Interviewer: The target is a rhodanese-like domain-containing protein from Blastopirellula marina, possibly just one domain of it: MQSINADQLKTRQNQGERLTLINTLSEASFESTRIPGSINIPLEKSDFEKRVEQTIGGKNQPVVLYCASADCHSSTKAAKRLEESGFTEVMDFEGGAKEWEEQGGHLAHAS

The starting binder is a nanobody: DVQLQASGGGSVQAGGSLRLSCVASQNVDSFILVGWYRQVPGSQRERVALILDDKAHYAGSVEGRFTISRDNAKNSIYLQMNNLKPEDSAVYYCRASSDGVYWGQGTQVTVSS

This is the structural model for those sequences.
């Protein structure tokens, strides 16, 4: 799997790529703080790999996983599981929501 | 074999509202994912809204304006579109997923300024 940082992610989005961003944390964490337009598929859900496949439209589609910060390992674990299941273009945004905001990105909040 | 029938498209002035409907040939709560996508000529089909595990997810461009819902008694999926903008003009497709991916035929939405 590949690592991707906030600058790389923004660059690819600015070039018109329609990357699916998946938040791997609990529903409660996602509702509290999330990157706008991202989709929540918690790593602990049964059939995680199938849910991701159906969401992105196939195992050959690009997917970016993220969680709260570089100290959160949920997205990295999820990326490894997807690769083991035959996903071919898995990117791990290890810096997560914290890095996104630090680099000027907007976060959506529940209140 | 799953059949999806989308309807409710039309022409509306900017600021207006439309409600899209999609009727499924089987129980809509049997799908892992249901949703709406849209496509303008020359572009890839883009995600508008999804229901996954009973939670709605929206593209950033429509959040706060569009609402996806489903009605299990009517085997239907809806997209309520409020405060429509010209950039929302597209062919809208409903989608359902389980062991396979199923698409409805498109319904045209045209928003005039």
């Amino acid at each position: 799997m590949q690592s991707i940082n906030a600058d790389q992610l923004k660059t690819r989005q600015n070039q018109g790529e329609r990357l699916t961003l998946i938040n791997t944390l609990s529903e409660a964490s996602f509702e509290s703080t999330r990157i706008p337009g991202s989709i929540n598929i918690p790593l602990e859900k049964s059939d995680f790999e199938k849910r991701v496949e159906q969401t992105i439209g196939g195992k050959n589609q690009p997917v970016v996983l993220y969680c709260a910060s570089a100290d959160c390992h949920s997205s990295t674990k999820a990326a490894k599981r997807l690769e083991e299941s035959g996903f071919t273009e898995v990117m791990d945004f290890e810096g997560g929501a914290k890095e996104w905001e630090e680099q000027g990105g907007h976060l959506a909040h529940a209140s | 074999d799953v059949q999806l029938q989308a309807s409710g498209g039309g022409s509306v002035q900017a600021g207006g509202s439309l409600r899209l409907s999609c009727v499924a040939s089987q129980n809509v709560d049997s799908f892992i994912l249901v949703g709406w996508y849209r496509q303008v000529p020359g572009s890839q089909r883009e995600r508008v809204a999804l229901i996954l595990d009973d939670k709605a997810h929206y593209a950033g461009s429509v959040e706060g304006r569009f609402t996806i819902s489903r009605d299990n008694a009517k085997n239907s999926i809806y997209l309520q579109m409020n405060n429509l903008k010209p950039e929302d003009s597209a062919v809208y497709y409903c989608r359902a997923s389980s062991d396979g991916v199923y698409w409805g035929q498109g319904t045209q939405v045209t928003v005039s300024s």

Where do they meet?

Designer: Every structure and binding effect here is computed, not measured, and numbering runs sequentially along each chain. The binder's CDR2 lies against a target strand, Ile39 to Ile41, and the helical residues Glu27 and Phe30. CDR1 and CDR3 meet a target helix bearing Lys50, Arg51, Gln54 and Thr55. Framework residues Glu46 and Glu63 form salt bridges with the target's Arg18 and Arg34. Each round alters the template, meaning the best design so far.

Interviewer: I only have budget for variants that improve binding. Does Leu50Tyr with Ser97Met qualify?

Designer: It doesn't; predicted binding goes down. Binder Ser97 in CDR3 hydrogen-bonds to the target's Gln54, and methionine lacks its hydroxyl. Tyrosine adds bulk where Leu50 only grazes target Ile39. Either could matter, but the variant has no reliable pose to inspect.

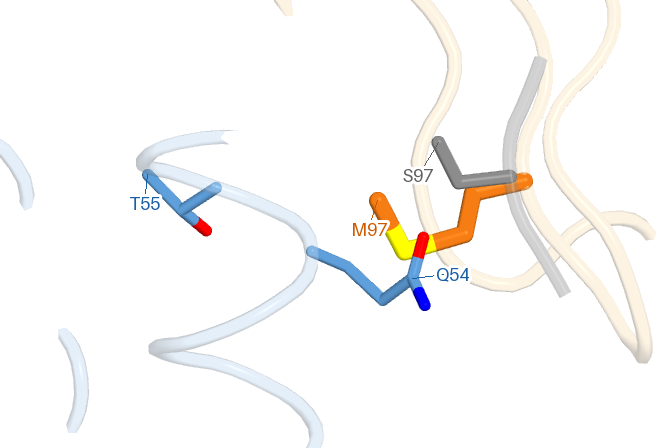
Ser97Met near target Gln54 and Thr55, with the variant laid onto the template's pose, the old side chain gray, the new one orange and target residues blue. Here and below, any dashes link polar atoms that lie close in one sampled model; only those that persist from model to model count as bonds in the text.

Interviewer: Do Leu33Met and Ser98Gly make the binder stickier?

Designer: No, less sticky in the prediction, with no dependable pose. Binder Leu33 in CDR1 rests on target Thr55, while Ser98 bonds to target Gln54 through its backbone. Both replacements are more flexible, which might loosen these contacts.

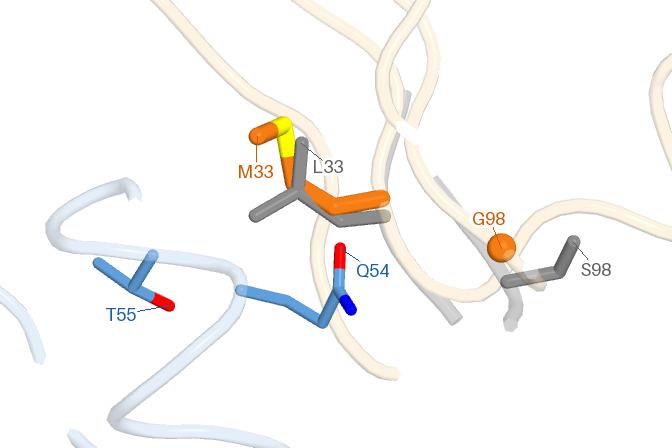
Ser98Gly and Leu33Met with target Gln54 and Thr55.

Interviewer: Is His57Arg with Ser97Thr harmful or helpful?

Designer: Harmful, the prediction suggests. Binder His57 in CDR2 lies against target Phe30 and Ile39 and hydrogen-bonds to the backbone of Asn40. A long, charged arginine may suit that greasy patch poorly, and threonine adds a branch beside target Gln54. The variant's placement is too uncertain to tell.

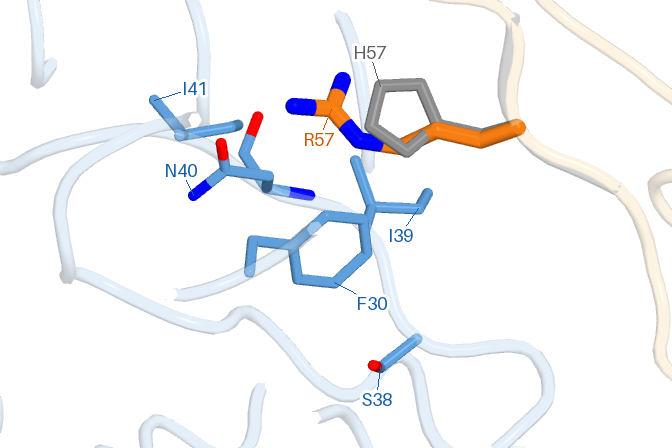
His57Arg near target Phe30, Ile39 and Asn40, with the variant laid onto the template's pose.

Interviewer: Are Ile32Met and Lys55Arg tolerated without loss of affinity?

Designer: Yes, and predicted affinity even improves. In CDR1, Ile32 touches only target Lys50, whereas the longer methionine also reaches Arg51 and Gln54. In CDR2, arginine keeps lysine's salt bridge to target Glu27 and adds hydrogen bonds to the side chain and backbone of Asn40. Either could explain the gain, and both enter the template.

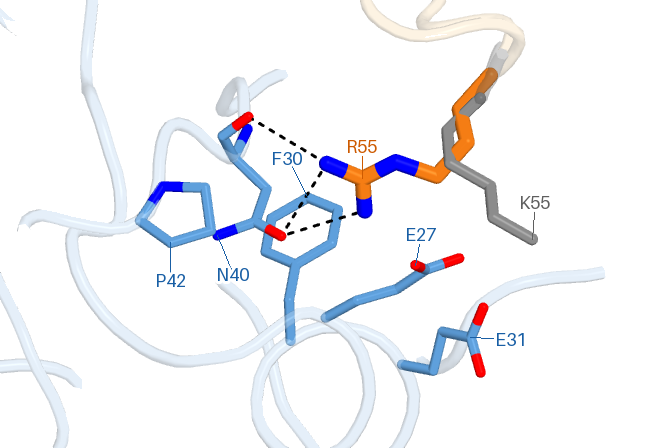
Lys55Arg with target Glu27, Phe30, Glu31 and Asn40.

Interviewer: Should I expect His57Phe with Gly100Ala to leave binding intact, or change it?

Designer: Expect a large change for the better. Binder Phe57 gives up histidine's hydrogen bond but nestles against target Phe30, Ile39 and Asn40, where a nonpolar ring plausibly fits well. Gly100 in CDR3 skims target Gln54, while alanine makes no lasting contact. Elsewhere, binder Asp99 regains a salt bridge to target Lys50 seen in the starting design, Arg55 loses its bond to the Asn40 backbone, and Ser97 lies less snugly against Gln54. Both changes are kept, and their contributions can't be separated.

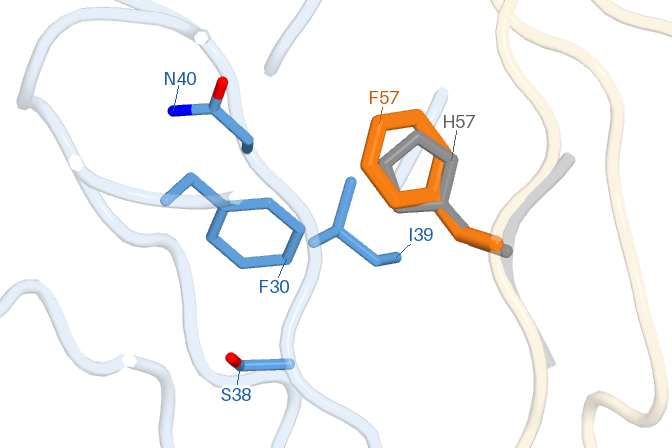
His57Phe with target Phe30, Ser38, Ile39 and Asn40.

Interviewer: How should Phe57Leu rank against the template?

Designer: Far below it in predicted binding, with no convincing pose. Leucine is hydrophobic too, so the likely loss is the broad, flat ring against target Phe30 and Ile39.

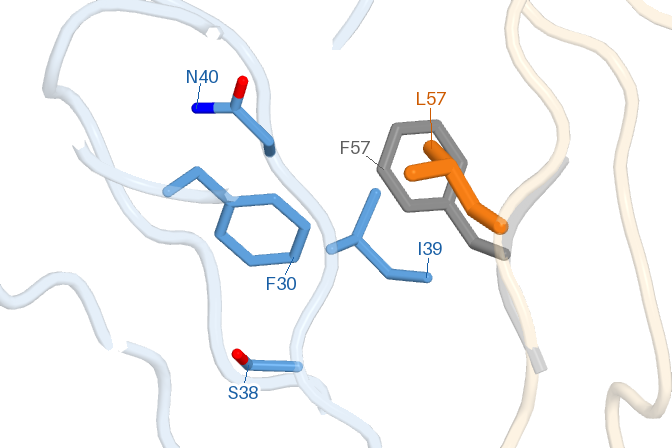
Phe57Leu with target Phe30, Ile39 and Asn40.

Interviewer: Does Leu50Asn with Arg95Tyr qualify for my budget?

Designer: It doesn't; predicted binding drops sharply. Binder Arg95 in CDR3 hydrogen-bonds to the backbone of target Gln54, while tyrosine finds no stable partner. Asn50, like leucine, only brushes target Ile39. The lost bond is the visible suspect, though asparagine could also unsettle the binder itself.

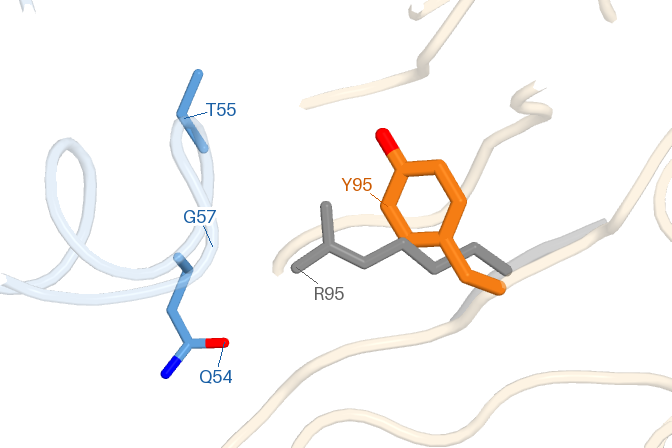
Arg95Tyr with target Gln54, Thr55 and Gly57.

Interviewer: Does Phe57Ile make it stickier?

Designer: No, it is predicted to be much less sticky, and its pose is unresolved. Like leucine, isoleucine apparently can't replace a ring on the target's Phe30 and Ile39 patch.

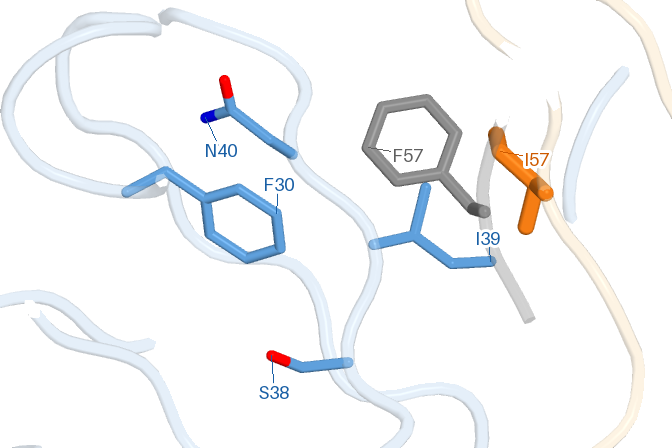
Phe57Ile with target Phe30, Ile39 and Asn40.

Interviewer: Is Phe57Asp with Asp99Glu harmful or helpful?

Designer: Very harmful, by the prediction, and no trustworthy pose emerges. Aspartate replaces the ring with a charge at a nonpolar patch, which could be enough alone. Glutamate keeps the charge that pairs binder position 99 with target Lys50, but its own effect is unknown.

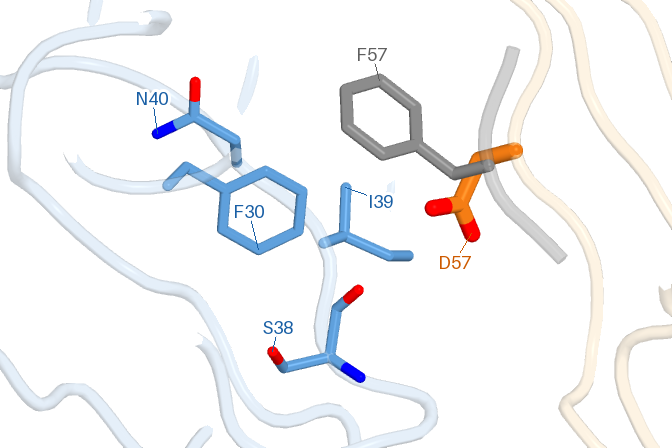
Phe57Asp with target Phe30, Ile39 and Asn40.

Interviewer: Are Asp53Glu and Ser98Ala tolerated?

Designer: No, some predicted affinity is lost. Binder Asp53 in CDR2 fits against target Lys45 and Arg51, forming a salt bridge with the latter. Glutamate keeps the bridge but loses the close fit, so length may matter. Ala98 retains the backbone bond to target Gln54, though it could still share the blame.

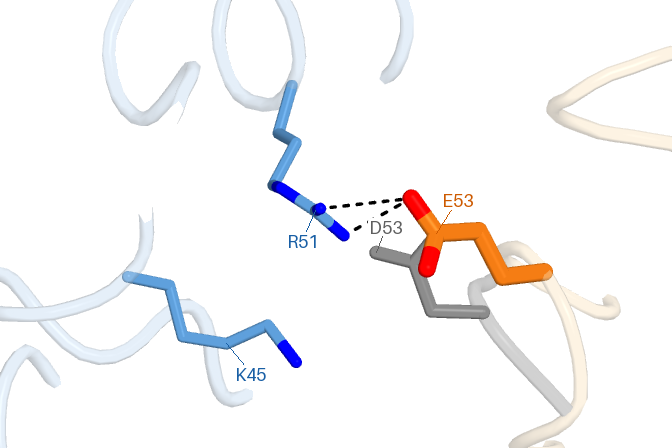
Asp53Glu with target Lys45 and Arg51.

Interviewer: Should I expect Val101Gln to leave binding intact, or change it?

Designer: Expect a change for the better. This CDR3 residue sits at the rim, where valine grazes target Gln54 and glutamine grazes target Gly57. Such faint contacts don't explain the gain, though a polar side chain may suit the edge. Gln101 joins the template.

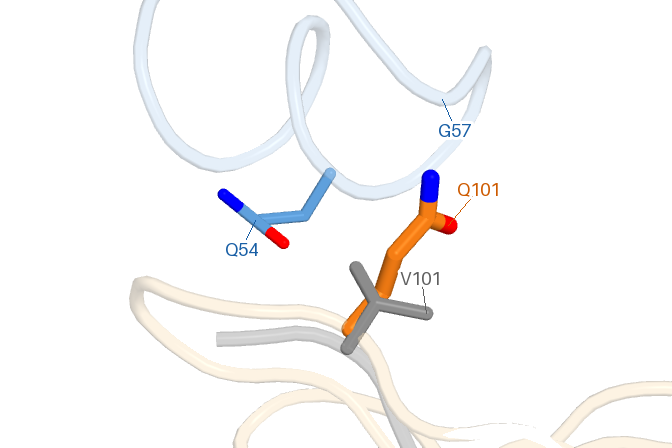
Val101Gln with target Gln54 and Gly57.

Interviewer: How should Met32Ile with Arg55Lys rank?

Designer: Far below the template in modelled binding. This reverses an earlier pair of changes. Binder Ile32 keeps target Lys50 but loses Arg51 and Gln54. In this template, Arg55 bridges target Glu27 and Glu31 and bonds to Asn40, whereas lysine holds only Glu27. That supports the pair without dividing the credit.

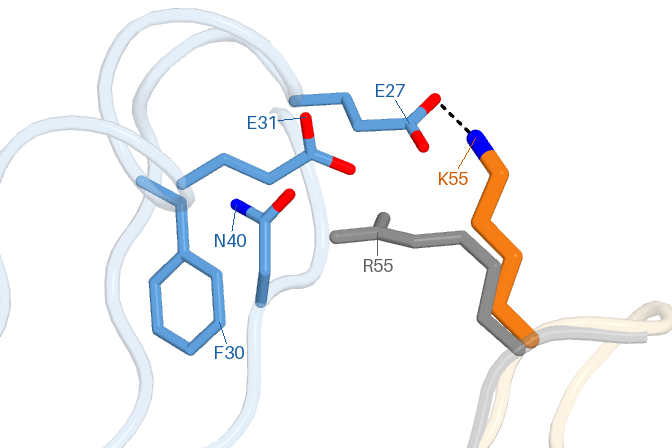
Arg55Lys with target Glu27, Phe30, Glu31 and Asn40.

Interviewer: Does Asp53Tyr with Ser97Asn earn a place in my budget?

Designer: It doesn't; computed binding falls steeply, and the binder can't be placed reliably. Tyrosine removes the charge facing target Arg51 and adds bulk. Asparagine can hydrogen-bond, but perhaps not with serine's geometry at target Gln54.

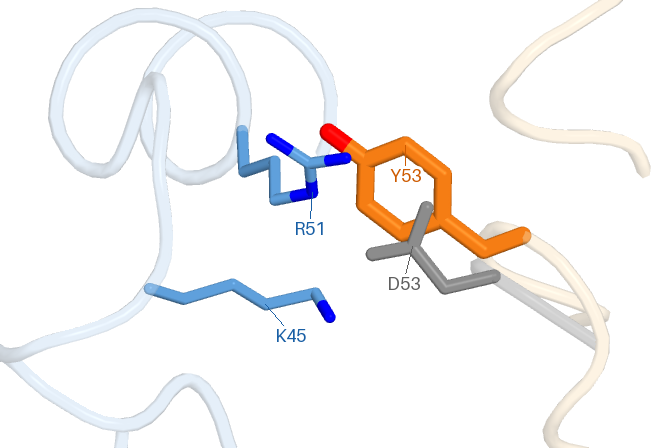
Asp53Tyr near target Lys45 and Arg51, with the variant laid onto the template's pose.

Interviewer: Do Leu33Tyr and Leu50Glu make it stickier?

Designer: No, far less sticky in the prediction, with no settled pose. Binder Leu33 rests on target Thr55, and Leu50 lightly touches Ile39 and Thr55. Tyrosine may crowd that space, and glutamate may bring an unpaired charge into it.

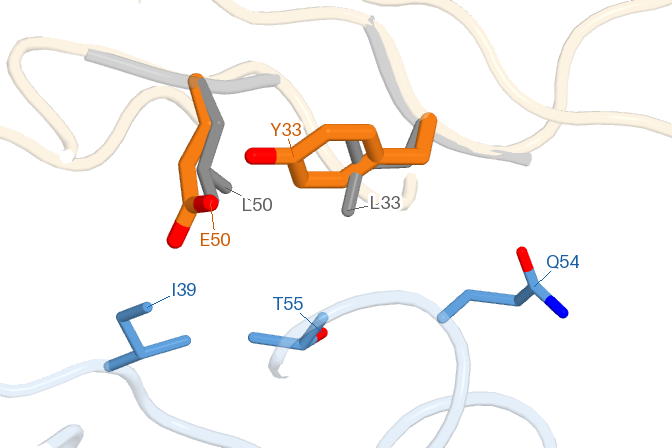
Leu33Tyr and Leu50Glu near target Ile39, Gln54 and Thr55, with the variant laid onto the template's pose.

Interviewer: Is Asp53Leu with Tyr58Arg harmful or helpful?

Designer: Very harmful, the model indicates, and the binder adopts a different pose. Leu53 lands on target Thr33 and Ala97, abandoning Lys45 and Arg51. Binder Tyr58 only skims target Gly37, and arginine makes no persistent contact. Losing the salt bridge to Arg51 may help dislodge the binder.

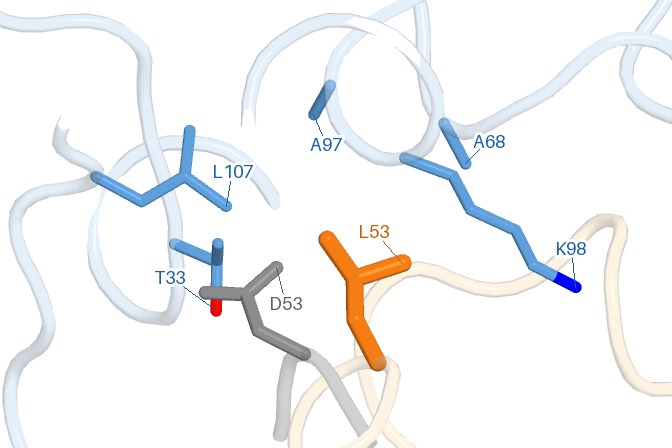
Asp53Leu near target Thr33 and Ala97, with the old binder laid onto the new pose.

Interviewer: Are Leu52Ile and Ser98Glu tolerated?

Designer: No, predicted affinity declines. Binder Leu52 in CDR2 sits against target Ile41, while isoleucine loses that contact and merely brushes Ile39 and Thr55. Glu98 keeps the backbone bond to target Gln54. New backbone-mediated bonds, from binder Asp99 to target Gln54 and binder Gln101 to target Gly57, evidently don't compensate. The lost nonpolar contact is a plausible cause, but it isn't isolated.

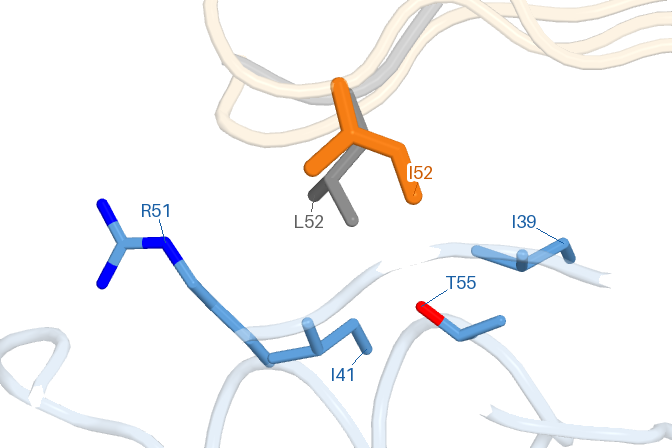
Leu52Ile with target Ile39, Ile41, Arg51 and Thr55.

Interviewer: Should I expect Leu52Arg to leave binding intact, or change it?

Designer: Expect a large change for the worse, with no credible pose. It puts a long, positive side chain where leucine meets target Ile41, near the positive Arg51. Both size and charge probably work against it.

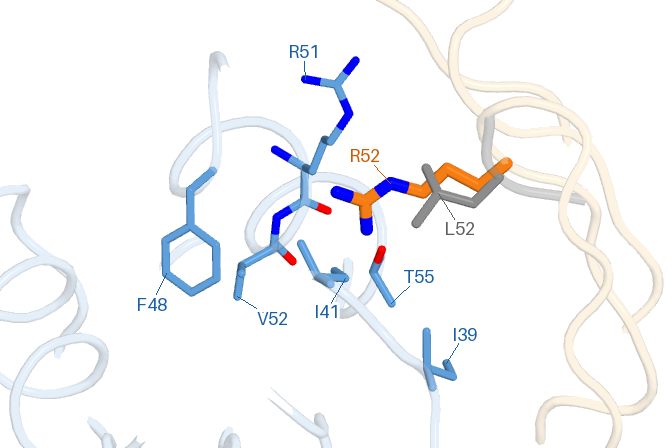
Leu52Arg near target Ile39, Ile41, Phe48 and Arg51, with the variant laid onto the template's pose.

Interviewer: Which design comes out best overall?

Designer: The one carrying Ile32Met, Lys55Arg, His57Phe, Gly100Ala and Val101Gln. It is predicted to bind far better than the start, with a confidently modelled interface.

Its sequence is: DVQLQASGGGSVQAGGSLRLSCVASQNVDSFMLVGWYRQVPGSQRERVALILDDRAFYAGSVEGRFTISRDNAKNSIYLQMNNLKPEDSAVYYCRASSDAQYWGQGTQVTVSS

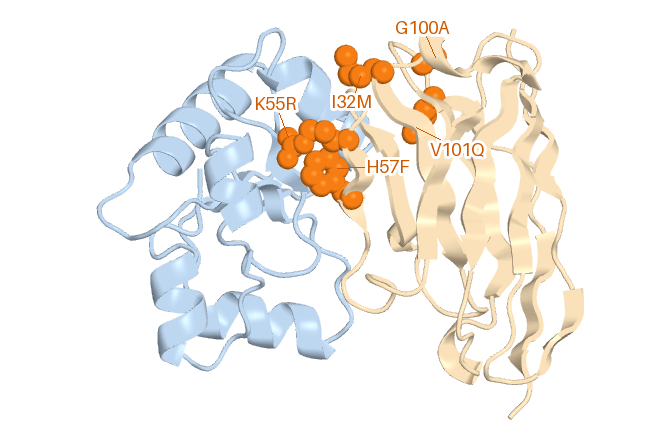
The final complex, with the target pale blue, the binder pale orange and side chains that differ from the start as orange spheres.

Interviewer: What does this target want from a binder?

Designer: The predictions favor an aromatic ring at binder position 57, with phenylalanine against target Phe30 and Ile39, and leucine at 52 against target Ile41. Those positions have the clearest evidence, from single changes. Another single change favors glutamine over valine at 101, for unclear reasons.

Paired changes suggest methionine at binder position 32 to reach along the target helix, arginine at 55 for target Glu27, Glu31 and Asn40, and a short acid at 53 for target Arg51. The best design also keeps Leu33 on target Thr55, Arg95, Ser97 and Ser98 bonded to target Gln54, and Glu46, Glu63 and Asp99 paired with target Arg18, Arg34 and Lys50.

The predictions argue against aliphatic replacements for the binder's Phe57 and against arginine at 52. More tentatively, they discourage putting charges on the nonpolar patch, removing the acid at 53, or replacing Leu33, Leu50, Arg95, Ser97 or Ser98.